The target is a tail fiber protein: MKITHKKEEVTTVDLNSLPSGTVFRFPDNTTLYVKGSVSESPNVTINSDRAITLRLSDGNVTAPSIWCRVIPVSAELLVDNT

The starting binder is an antibody Fv: VH: QVQLKQSDAELVKPGASVKISCKASGYTFEYELIHWVKQKPEQGLDWIGYIVLSNGGTKYNEKFKDKVTLTADKSSSTASMHLNSLTSEDSAVYFCKRDGIYIDYWGQGTTLTVSS VL: DILMTQSHKFMSTSVGDRVSITCKASQDIGNYLAWYQQKPGRSPKVLIYSATNRATGVPDRFTGSGSGTDFTLTISNVQSEDLTDYFCQQSRSPSQTFGVGTKLELK

Modelled complex:
């Protein structure tokens, strides 16, 4: 009897397809990012084929290609107002 | 400074295989796409495909799928393009490139000459 | 694939003139268009990104215009170093495509 472990298939999408505010990760990593926007910053110009993203582990801003393959993540921010 | 340094020009015989390398250095985001582009004289630029250095993810132009294999070595920050079964139609300058926020970064090009 | 057409492979001009190089996309690509300059034996250098924005260090005499399907690179006050090749490239899809180029020559 041959036992084959099937690799977990995770659906990737183009980063361009995600709405701003969406949390995502890259296929090989659990590090979380959020997709940003500069729509309320009229003096900030970036190439249209780039996305502004924020790495949640350290707050680093990155601007990957909008064609990067990413995995959307359902996420909630829990705020402690005490 | 982002820099892409490609391997030296190659002169090879028909039917052989060749490897062209592209070493990335400087400030880089590990999930950036490294694109490969073919330029023949008078024929403009053909997009070959891309590879992601950190995980080896690829996308190929269907035109080149059976000719080209892209690989990556994360530890040396090097992308490589392997061309097989070379013919005179493969003679060209090959570039690696990656996108930046305001400018692109291009390797210096590698001239491949396939000649008897 | 999105086809990028540069209808003039060669254009003749004189130093000091104004010249316009055109590029047409086979479908609407919005502003996902870049213009490159390439000198003989060198790699391409981006001049214009997002159809209209000058890249860092590019002289003011280079301007990009258009959106959708019709795009123009205009060079005012042409200099001798501008007499070289120009390509357009779309980034509306992950499969990048380029125009065949326009070579700007001395009249």
């Amino acid at each position: 009897m041959k036992i084959t472990h099937k690799k977990e298939e995770v659906t990737t999408v183009d980063l361009n397809s995600l709405p701003s505010g969406t949390v995502f990760r890259f296929p090989d990593n659990t590090t979380l990012y959020v997709k940003g926007s500069v729509s309320e910053s009229p003096n900030v110009t970036i190439n249209s084929d780039r996305a502004i993203t924020l790495r949640l582990s350290d707050g680093n801003v990155t601007a990957p290609s909008i064609w990067c393959r990413v995995i959307p993540v359902s996420a909630e921010l829990l705020v402690d107002n005490t | 400074q982002v820099q892409l340094k490609q391997s030296d020009a190659e002169l090879v015989k028909p039917g052989a295989s060749v490897k062209i390398s592209c070493k990335a250095s400087g400030y880089t985001f590990e999930y950036e796409l490294i694109h490969w582009v073919k330029q023949k004289p008078e024929q403009g630029l053909d997009w070959i495909g891309y590879i992601v250095l950190s995980n080896g993810g690829t996308k190929y132009n269907e035109k080149f799928k059976d000719k080209v294999t892209l690989t990556a070595d994360k530890s040396s920050s090097t992308a490589s393009m392997h061309l097989n079964s070379l013919t005179s139609e493969d003679s060209a300058v090959y570039f690696c490139k990656r996108d930046g926020i305001y400018i692109d970064y291009w390797g210096q090009g590698t001239t491949l000459t396939v000649s008897s | 694939d999105i086809l990028m057409t540069q209808s003039h492979k060669f254009m003749s001009t004189s130093v000091g003139d104004r010249v316009s190089i055109t590029c047409k996309a086979s479908q609407d690509i919005g502003n996902y268009l870049a213009w490159y300059q390439q000198k003989p034996g060198r790699s391409p250098k981006v001049l214009i990104y997002s159809a209209t924005n000058r890249a860092t260090g590019v002289p003011d005499r280079f301007t990009g215009s258009g959106s959708g399907t019709d795009f123009t690179l205009t060079i005012s006050n042409v200099q001798s170093e501008d007499l070289t090749d120009y390509f357009c490239q779309q980034s509306r899809s992950p499969s990048q495509t380029f125009g065949v180029g326009t070579k700007l020559e001395l009249k």

The site is mostly loops, including target F26 to N29, T45 to R50 and A63 to R69, with strand residues such as Y33 and T62 alongside. Numbering is sequential along each chain, and binder residues are marked heavy or light. All structures and binding effects described here are computed, not measured.

## Design 1

Q: Heavy L33, in CDR-H1, rests against target S65 and W67. What does heavy L33S do?

A: The modelled interaction gets much weaker, and the starting design remains the running best. No reliable pose emerges, so new contacts cannot be assigned. Serine is probably too small and polar to replace leucine against the tryptophan ring.

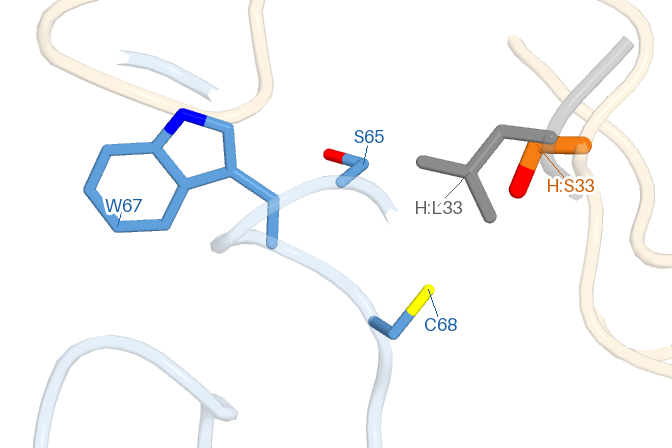
Heavy L33S is overlaid on the earlier pose, with the old side chain gray, the new one orange, and target S65, W67 and C68 blue. In every panel, a dashed line is a polar contact in that particular model; only those that persist from model to model count as bonds in the text.

## Design 2

Q: Heavy S54 (CDR-H2) has no steady contact, heavy D99 (CDR-H3) sits near target D49, and light Y32 (CDR-L1) lies against target S48, D49 and I66. How do heavy S54G, heavy D99G and light Y32F fare together?

A: This design is expected to be a stronger binder and becomes the running best. Heavy G54 stays clear of the target, heavy G99 grazes target R50, and light F32 keeps the tyrosine's contacts. Heavy E32 gains contacts with target P64 and S65, and the heavy G100 backbone hydrogen-bonds to target R50, while heavy I101 leaves target A63. Relief of repulsion between the aspartates is plausible, though D99G is not tested alone.

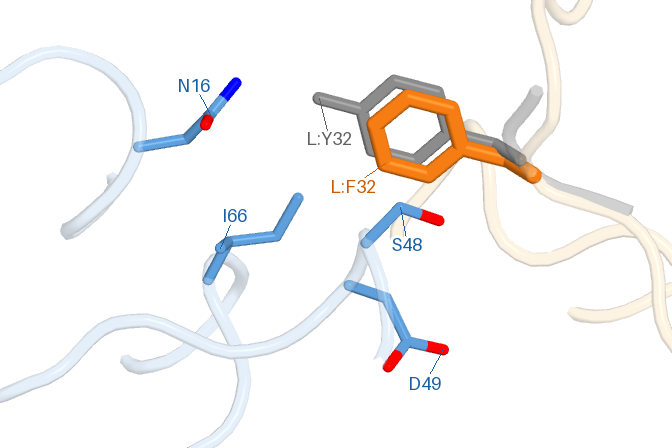
Light Y32F is shown with target S48, D49 and I66.

## Design 3

Q: In CDR-H3, heavy G99 grazes target R50, the heavy G100 backbone bonds to it, and heavy Y102 contacts target T45, I46 and N47. What follows from heavy G99H, G100A and Y102V?

A: The modelled interaction gets weaker, so design 2 stands. Heavy H99 reaches target R50, P64 and S65, heavy A100 keeps its backbone bond, and heavy V102 makes only backbone bonds, to target N47 and R50. Target R50 gains a salt bridge with heavy D104 but loses the one with heavy E32. The exchange may be unfavorable, but no single substitution can be blamed.

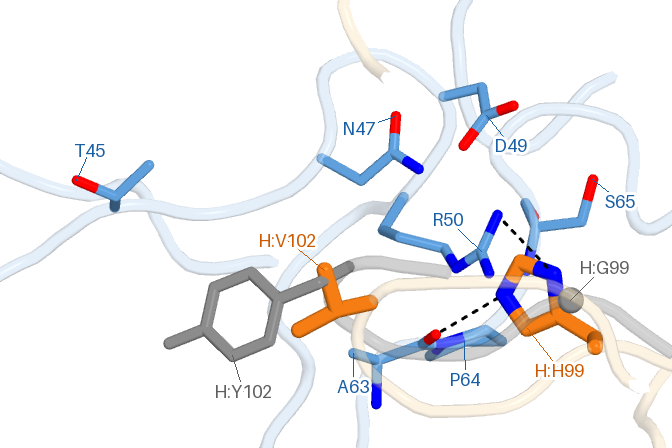
Heavy G99H and Y102V appear with target T45, N47, R50, P64 and S65.

## Design 4

Q: Light F32 lies against target S48, D49 and I66. What happens when light F32Y restores the hydroxyl?

A: Predicted binding is about the same, and design 2 is kept. Tyrosine touches the same residues, suggesting that the ring does the work and that design 2 owes its gain to the heavy substitutions.

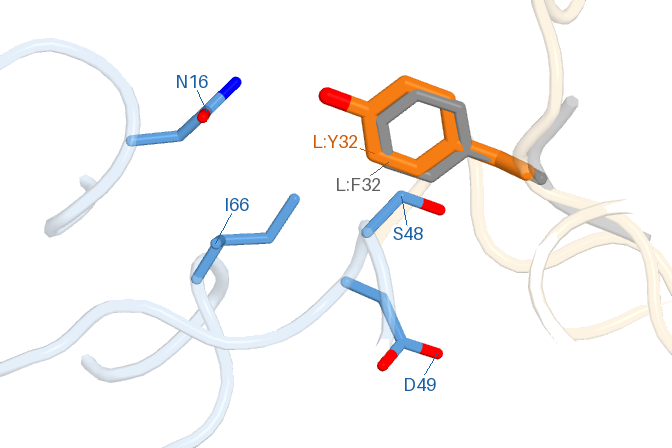
Light F32Y is drawn beside target S48, D49 and I66.

## Design 5

Q: Heavy E32, in CDR-H1, forms a salt bridge with target R50, touches P64 and hydrogen-bonds to the S65 backbone. What does heavy E32D do?

A: The modelled interaction gets stronger, making this the running best. Aspartate keeps the same contacts, so they do not explain the gain. Its shorter side chain may hold the charge in place with less loss of flexibility.

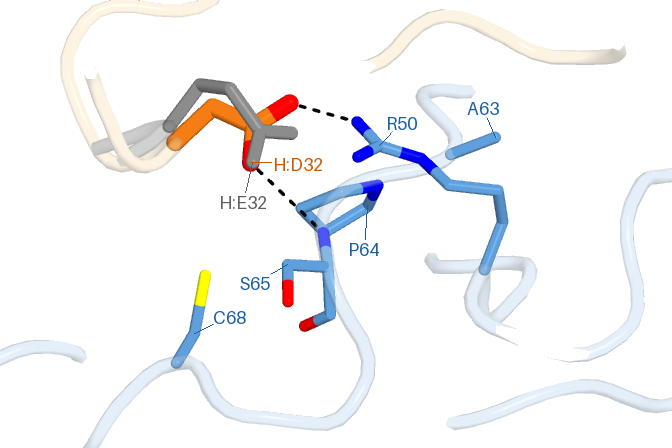
Heavy E32D is shown with target R50, P64 and S65.

## Design 6

Q: With heavy D32 in place, light F32 still meets target S48, D49 and I66. How does light F32Y fare here?

A: The modelled interaction is essentially unchanged, and design 5 stays. The contacts are the same, with no new hydrogen bond from the hydroxyl.

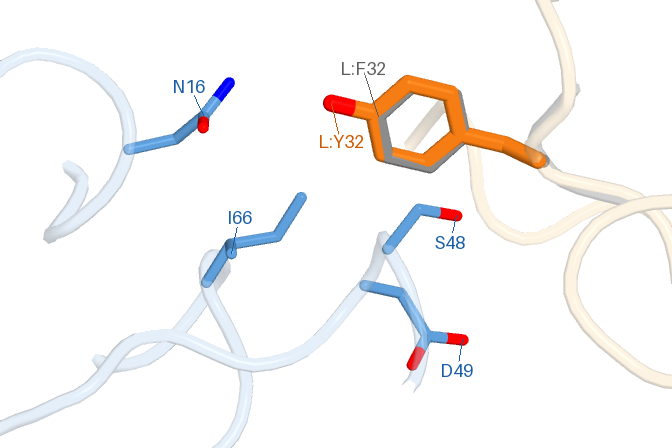
Light F32Y appears with target N16, S48, D49 and I66.

## Design 7

Q: Heavy L33 touches target S65, W67 and C68. Light S50 (CDR-L2) hydrogen-bonds to target N47 and S48, and light S91 (CDR-L3) to target D49 and, through its backbone, W67. What do heavy L33R, light S50G and light S91A do?

A: This design is expected to be a much weaker binder than design 5, which is retained. It finds no dependable pose. A charge replaces a hydrophobic contact while both serines lose their hydroxyls, and any of these could be responsible.

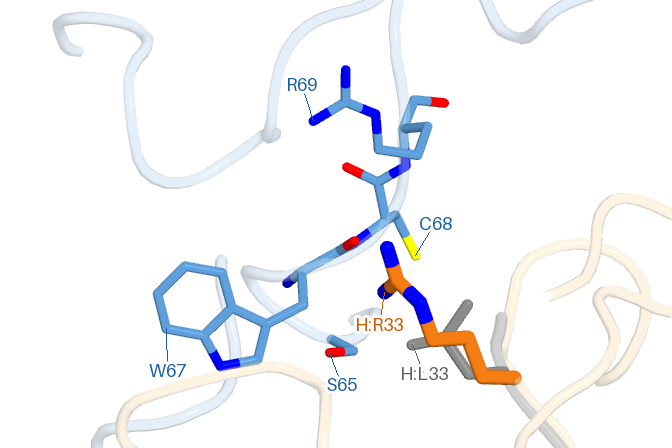
Heavy L33R is overlaid on the earlier pose near target S65, W67 and C68.

## Design 8

Q: Light F32 covers target S48, D49 and I66, light S50 bonds to target N47 and S48, and light R92 (CDR-L3) brushes target N16 and W67. What comes of light F32R, S50V and R92K?

A: The modelled interaction gets much weaker, leaving design 5 in place. Light R32 contacts only target S48, and light K92 just brushes W67. Light V50 touches target T45, N47 and S48 without the serine's hydrogen bonds. Heavy L33 also loses target W67 and C68. Removing the ring and the hydroxyl probably unsettles the interface, though their effects are not separated.

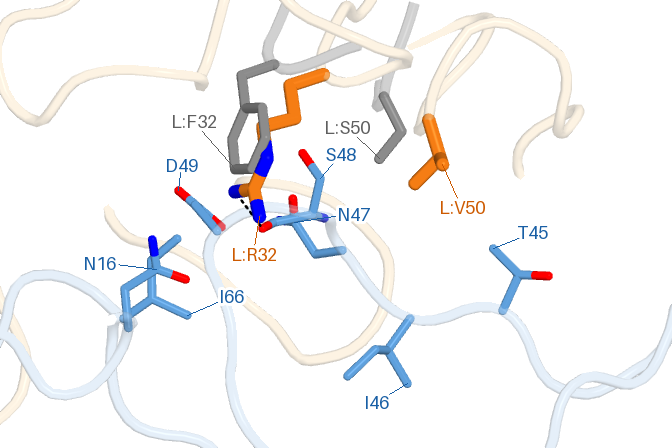
Light S50V and F32R are drawn with target T45, N47, S48, D49 and I66.

## Design 9

Q: Light R92 only skims target N16 and W67. What does light R92K do alone?

A: Predicted binding hardly changes, so design 5 remains. Lysine keeps the charge and a faint contact with target W67. This points to F32R, S50V or both as the cause of the loss in design 8.

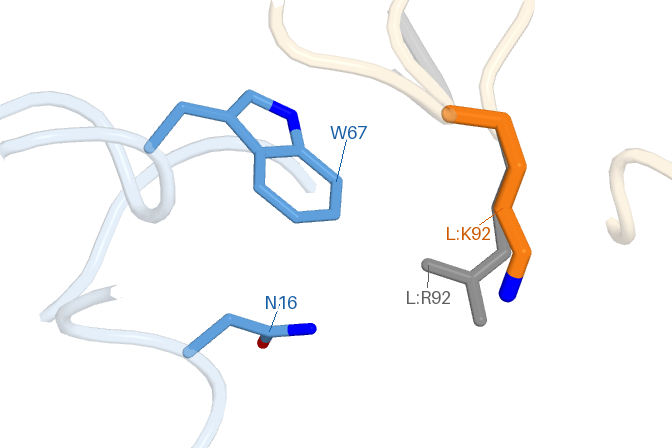
Light R92K is shown near target N16 and W67.

## Design 10

Q: Heavy Y102 leans on target T45 and I46, and its backbone bonds to N47. What does heavy Y102Q do?

A: The result is expected to be a stronger binder and takes over as the running best. Glutamine keeps the bond to target N47 and hydrogen-bonds to the T45 backbone, while light Y49 gains contact with target T45. A slimmer polar side chain may suit this stretch of backbone better than a bulky ring.

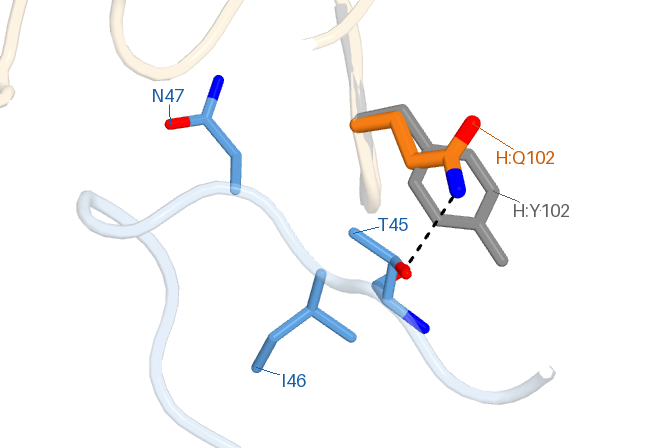
Heavy Y102Q appears with target T45, I46 and N47.

## Design 11

Q: Light Y49, a framework residue, rests on target T45 and N47. How does light Y49F fare?

A: The modelled interaction holds about level, and design 10 is kept. Phenylalanine makes the same contacts, so the hydroxyl seems dispensable.

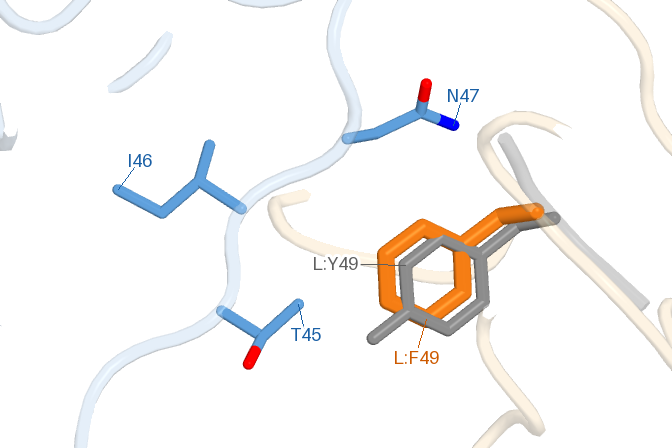
Light Y49F is drawn with target T45, I46 and N47.

## Design 12

Q: Light F32 still sits against target S48, D49 and I66. What does light F32Y do now that heavy Q102 is present?

A: Expected binding is again about the same, and design 10 stays. The contacts do not change, so either ring appears to serve.

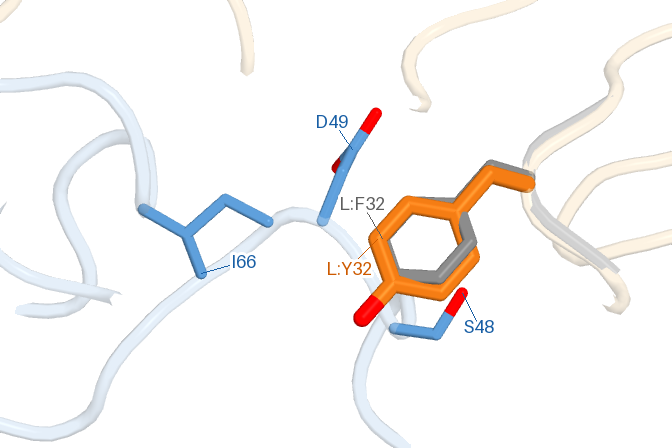
Light F32Y is shown against target S48, D49 and I66.

## Design 13

Q: The heavy G100 backbone hydrogen-bonds to target R50. What follows from heavy G100N?

A: The modelled interaction barely shifts, leaving design 10 as the running best. Asparagine only grazes target R50, but heavy R98 also ceases to sit near that like charge. The lost bond and the eased repulsion may cancel.

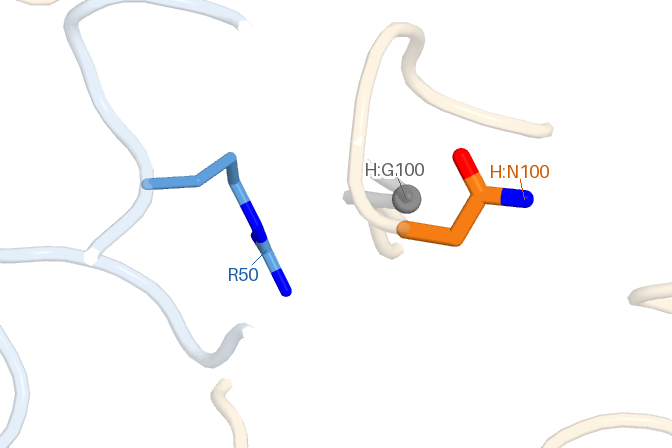
Heavy G100N appears beside target R50.

## Design 14

Q: Light S95, in CDR-L3, has no steady target contact. What does light S95N do?

A: This design is expected to bind about as well as design 10, which stands. Asparagine makes no lasting contact either, which probably explains the indifference.

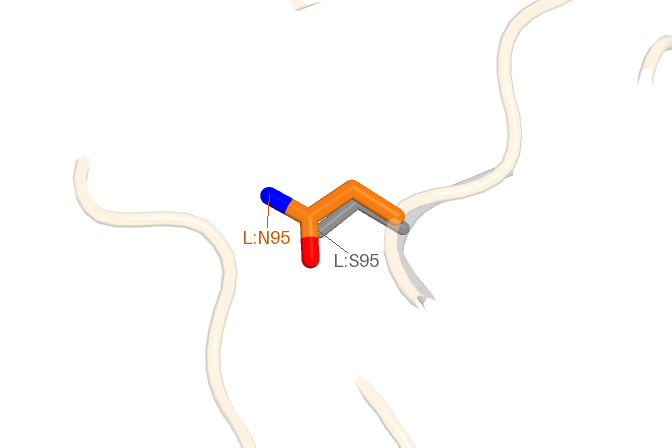
Light S95N is shown, with no target residue close enough to draw.

## Design 15

Q: Heavy F29 (CDR-H1) nestles against target F26, Y33, T62 and P64. Heavy D32 pairs with target R50 and contacts P64 and S65, while heavy N55 (CDR-H2) bonds to the target P27 backbone. What do heavy F29L, D32M and N55Y do?

A: The modelled interaction gets much weaker, and design 10 is retained. Heavy L29 and M32 have no steady contacts, and heavy L33 loses target W67 and C68. Heavy Y55 reaches target F26, P27, D28 and R69, and heavy Y31 and K74 engage target D28. These additions apparently cannot replace the aromatic packing and the R50 salt bridge, although individual effects are unknown.

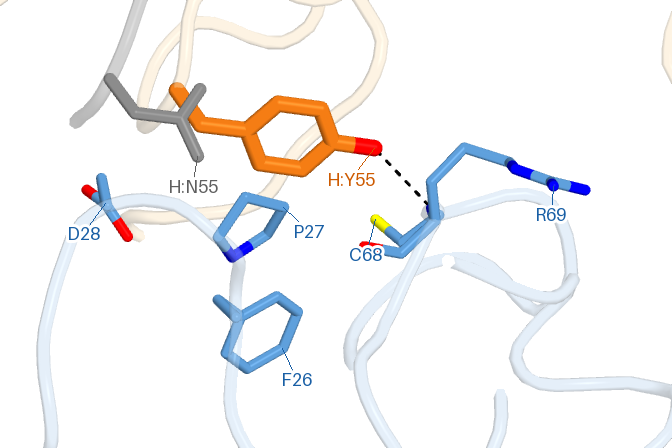
Heavy N55Y is drawn with target F26, P27, D28 and R69.

## Design 16

Q: Heavy N55 hydrogen-bonds to the backbone of target P27. How does heavy N55D fare?

A: Predicted binding stays much the same, so design 10 remains. Aspartate touches target P27 without the hydrogen bond, suggesting that this bond contributes little.

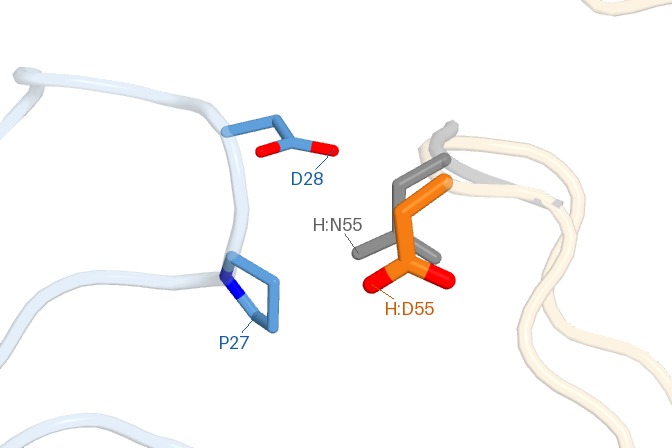
Heavy N55D appears near target P27 and D28.

## Design 17

Q: Light Y49 lies on target T45 and N47. What does light Y49D do?

A: This design is expected to be a weaker binder, and the substitution is dropped. The aspartate touches only target N47. Heavy G100, heavy Q102 and light N31 lose hydrogen bonds to target R50, N47 and S48 respectively, despite new contacts with target A63 and W67. Since phenylalanine is tolerated here, a ring probably supports this loop as a short, charged side chain cannot.

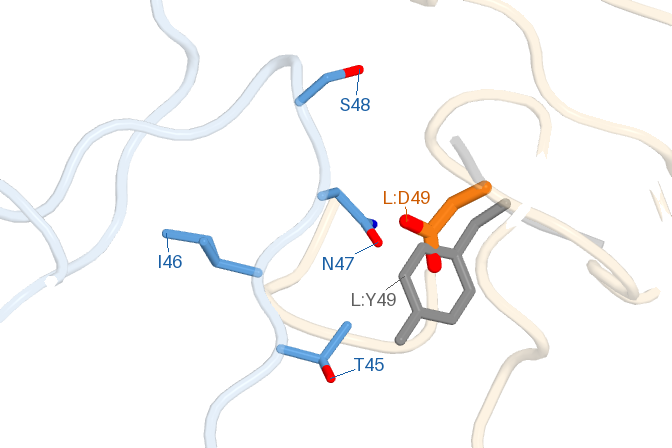
Light Y49D is shown with target T45, N47 and S48.

## What the predictions favor

The overall best is design 10, carrying heavy E32D, S54G, D99G and Y102Q with light Y32F. It is expected to be a much stronger binder than the start, and its predicted interface is moderately confident.

Its sequence is: VH: QVQLKQSDAELVKPGASVKISCKASGYTFEYDLIHWVKQKPEQGLDWIGYIVLGNGGTKYNEKFKDKVTLTADKSSSTASMHLNSLTSEDSAVYFCKRGGIQIDYWGQGTTLTVSS VL: DILMTQSHKFMSTSVGDRVSITCKASQDIGNFLAWYQQKPGRSPKVLIYSATNRATGVPDRFTGSGSGTDFTLTISNVQSEDLTDYFCQQSRSPSQTFGVGTKLELK

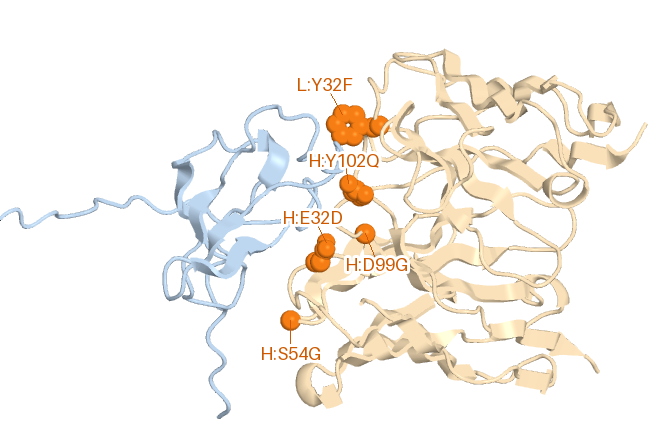
The final complex shows the target in pale blue, the binder in pale orange, and side chains that differ from the start as orange spheres.

The predictions favor hydrophobic leucine at heavy 33, against target S65, W67 and C68, and an acid facing target R50 at heavy 32, preferably aspartate. Along target T45 to D49, they favor glutamine at heavy 102 and aromatic rings at light 32 and 49, where phenylalanine and tyrosine serve alike.

Heavy F29, against target F26, Y33, T62 and P64, and the hydrogen-bonding light S50 and S91 look worth keeping, though they change only in combinations. Heavy I101, light N31 and light P94 also contact the target but are untested. Heavy 55 and 100 and light 92 and 95 tolerate the single substitutions tried.

The modelled results argue against serine at heavy 33, aspartate at light 49 and, less directly, an acid at heavy 99 near target D49. They also discourage trading the R50 salt bridge at heavy 32 for new contacts elsewhere.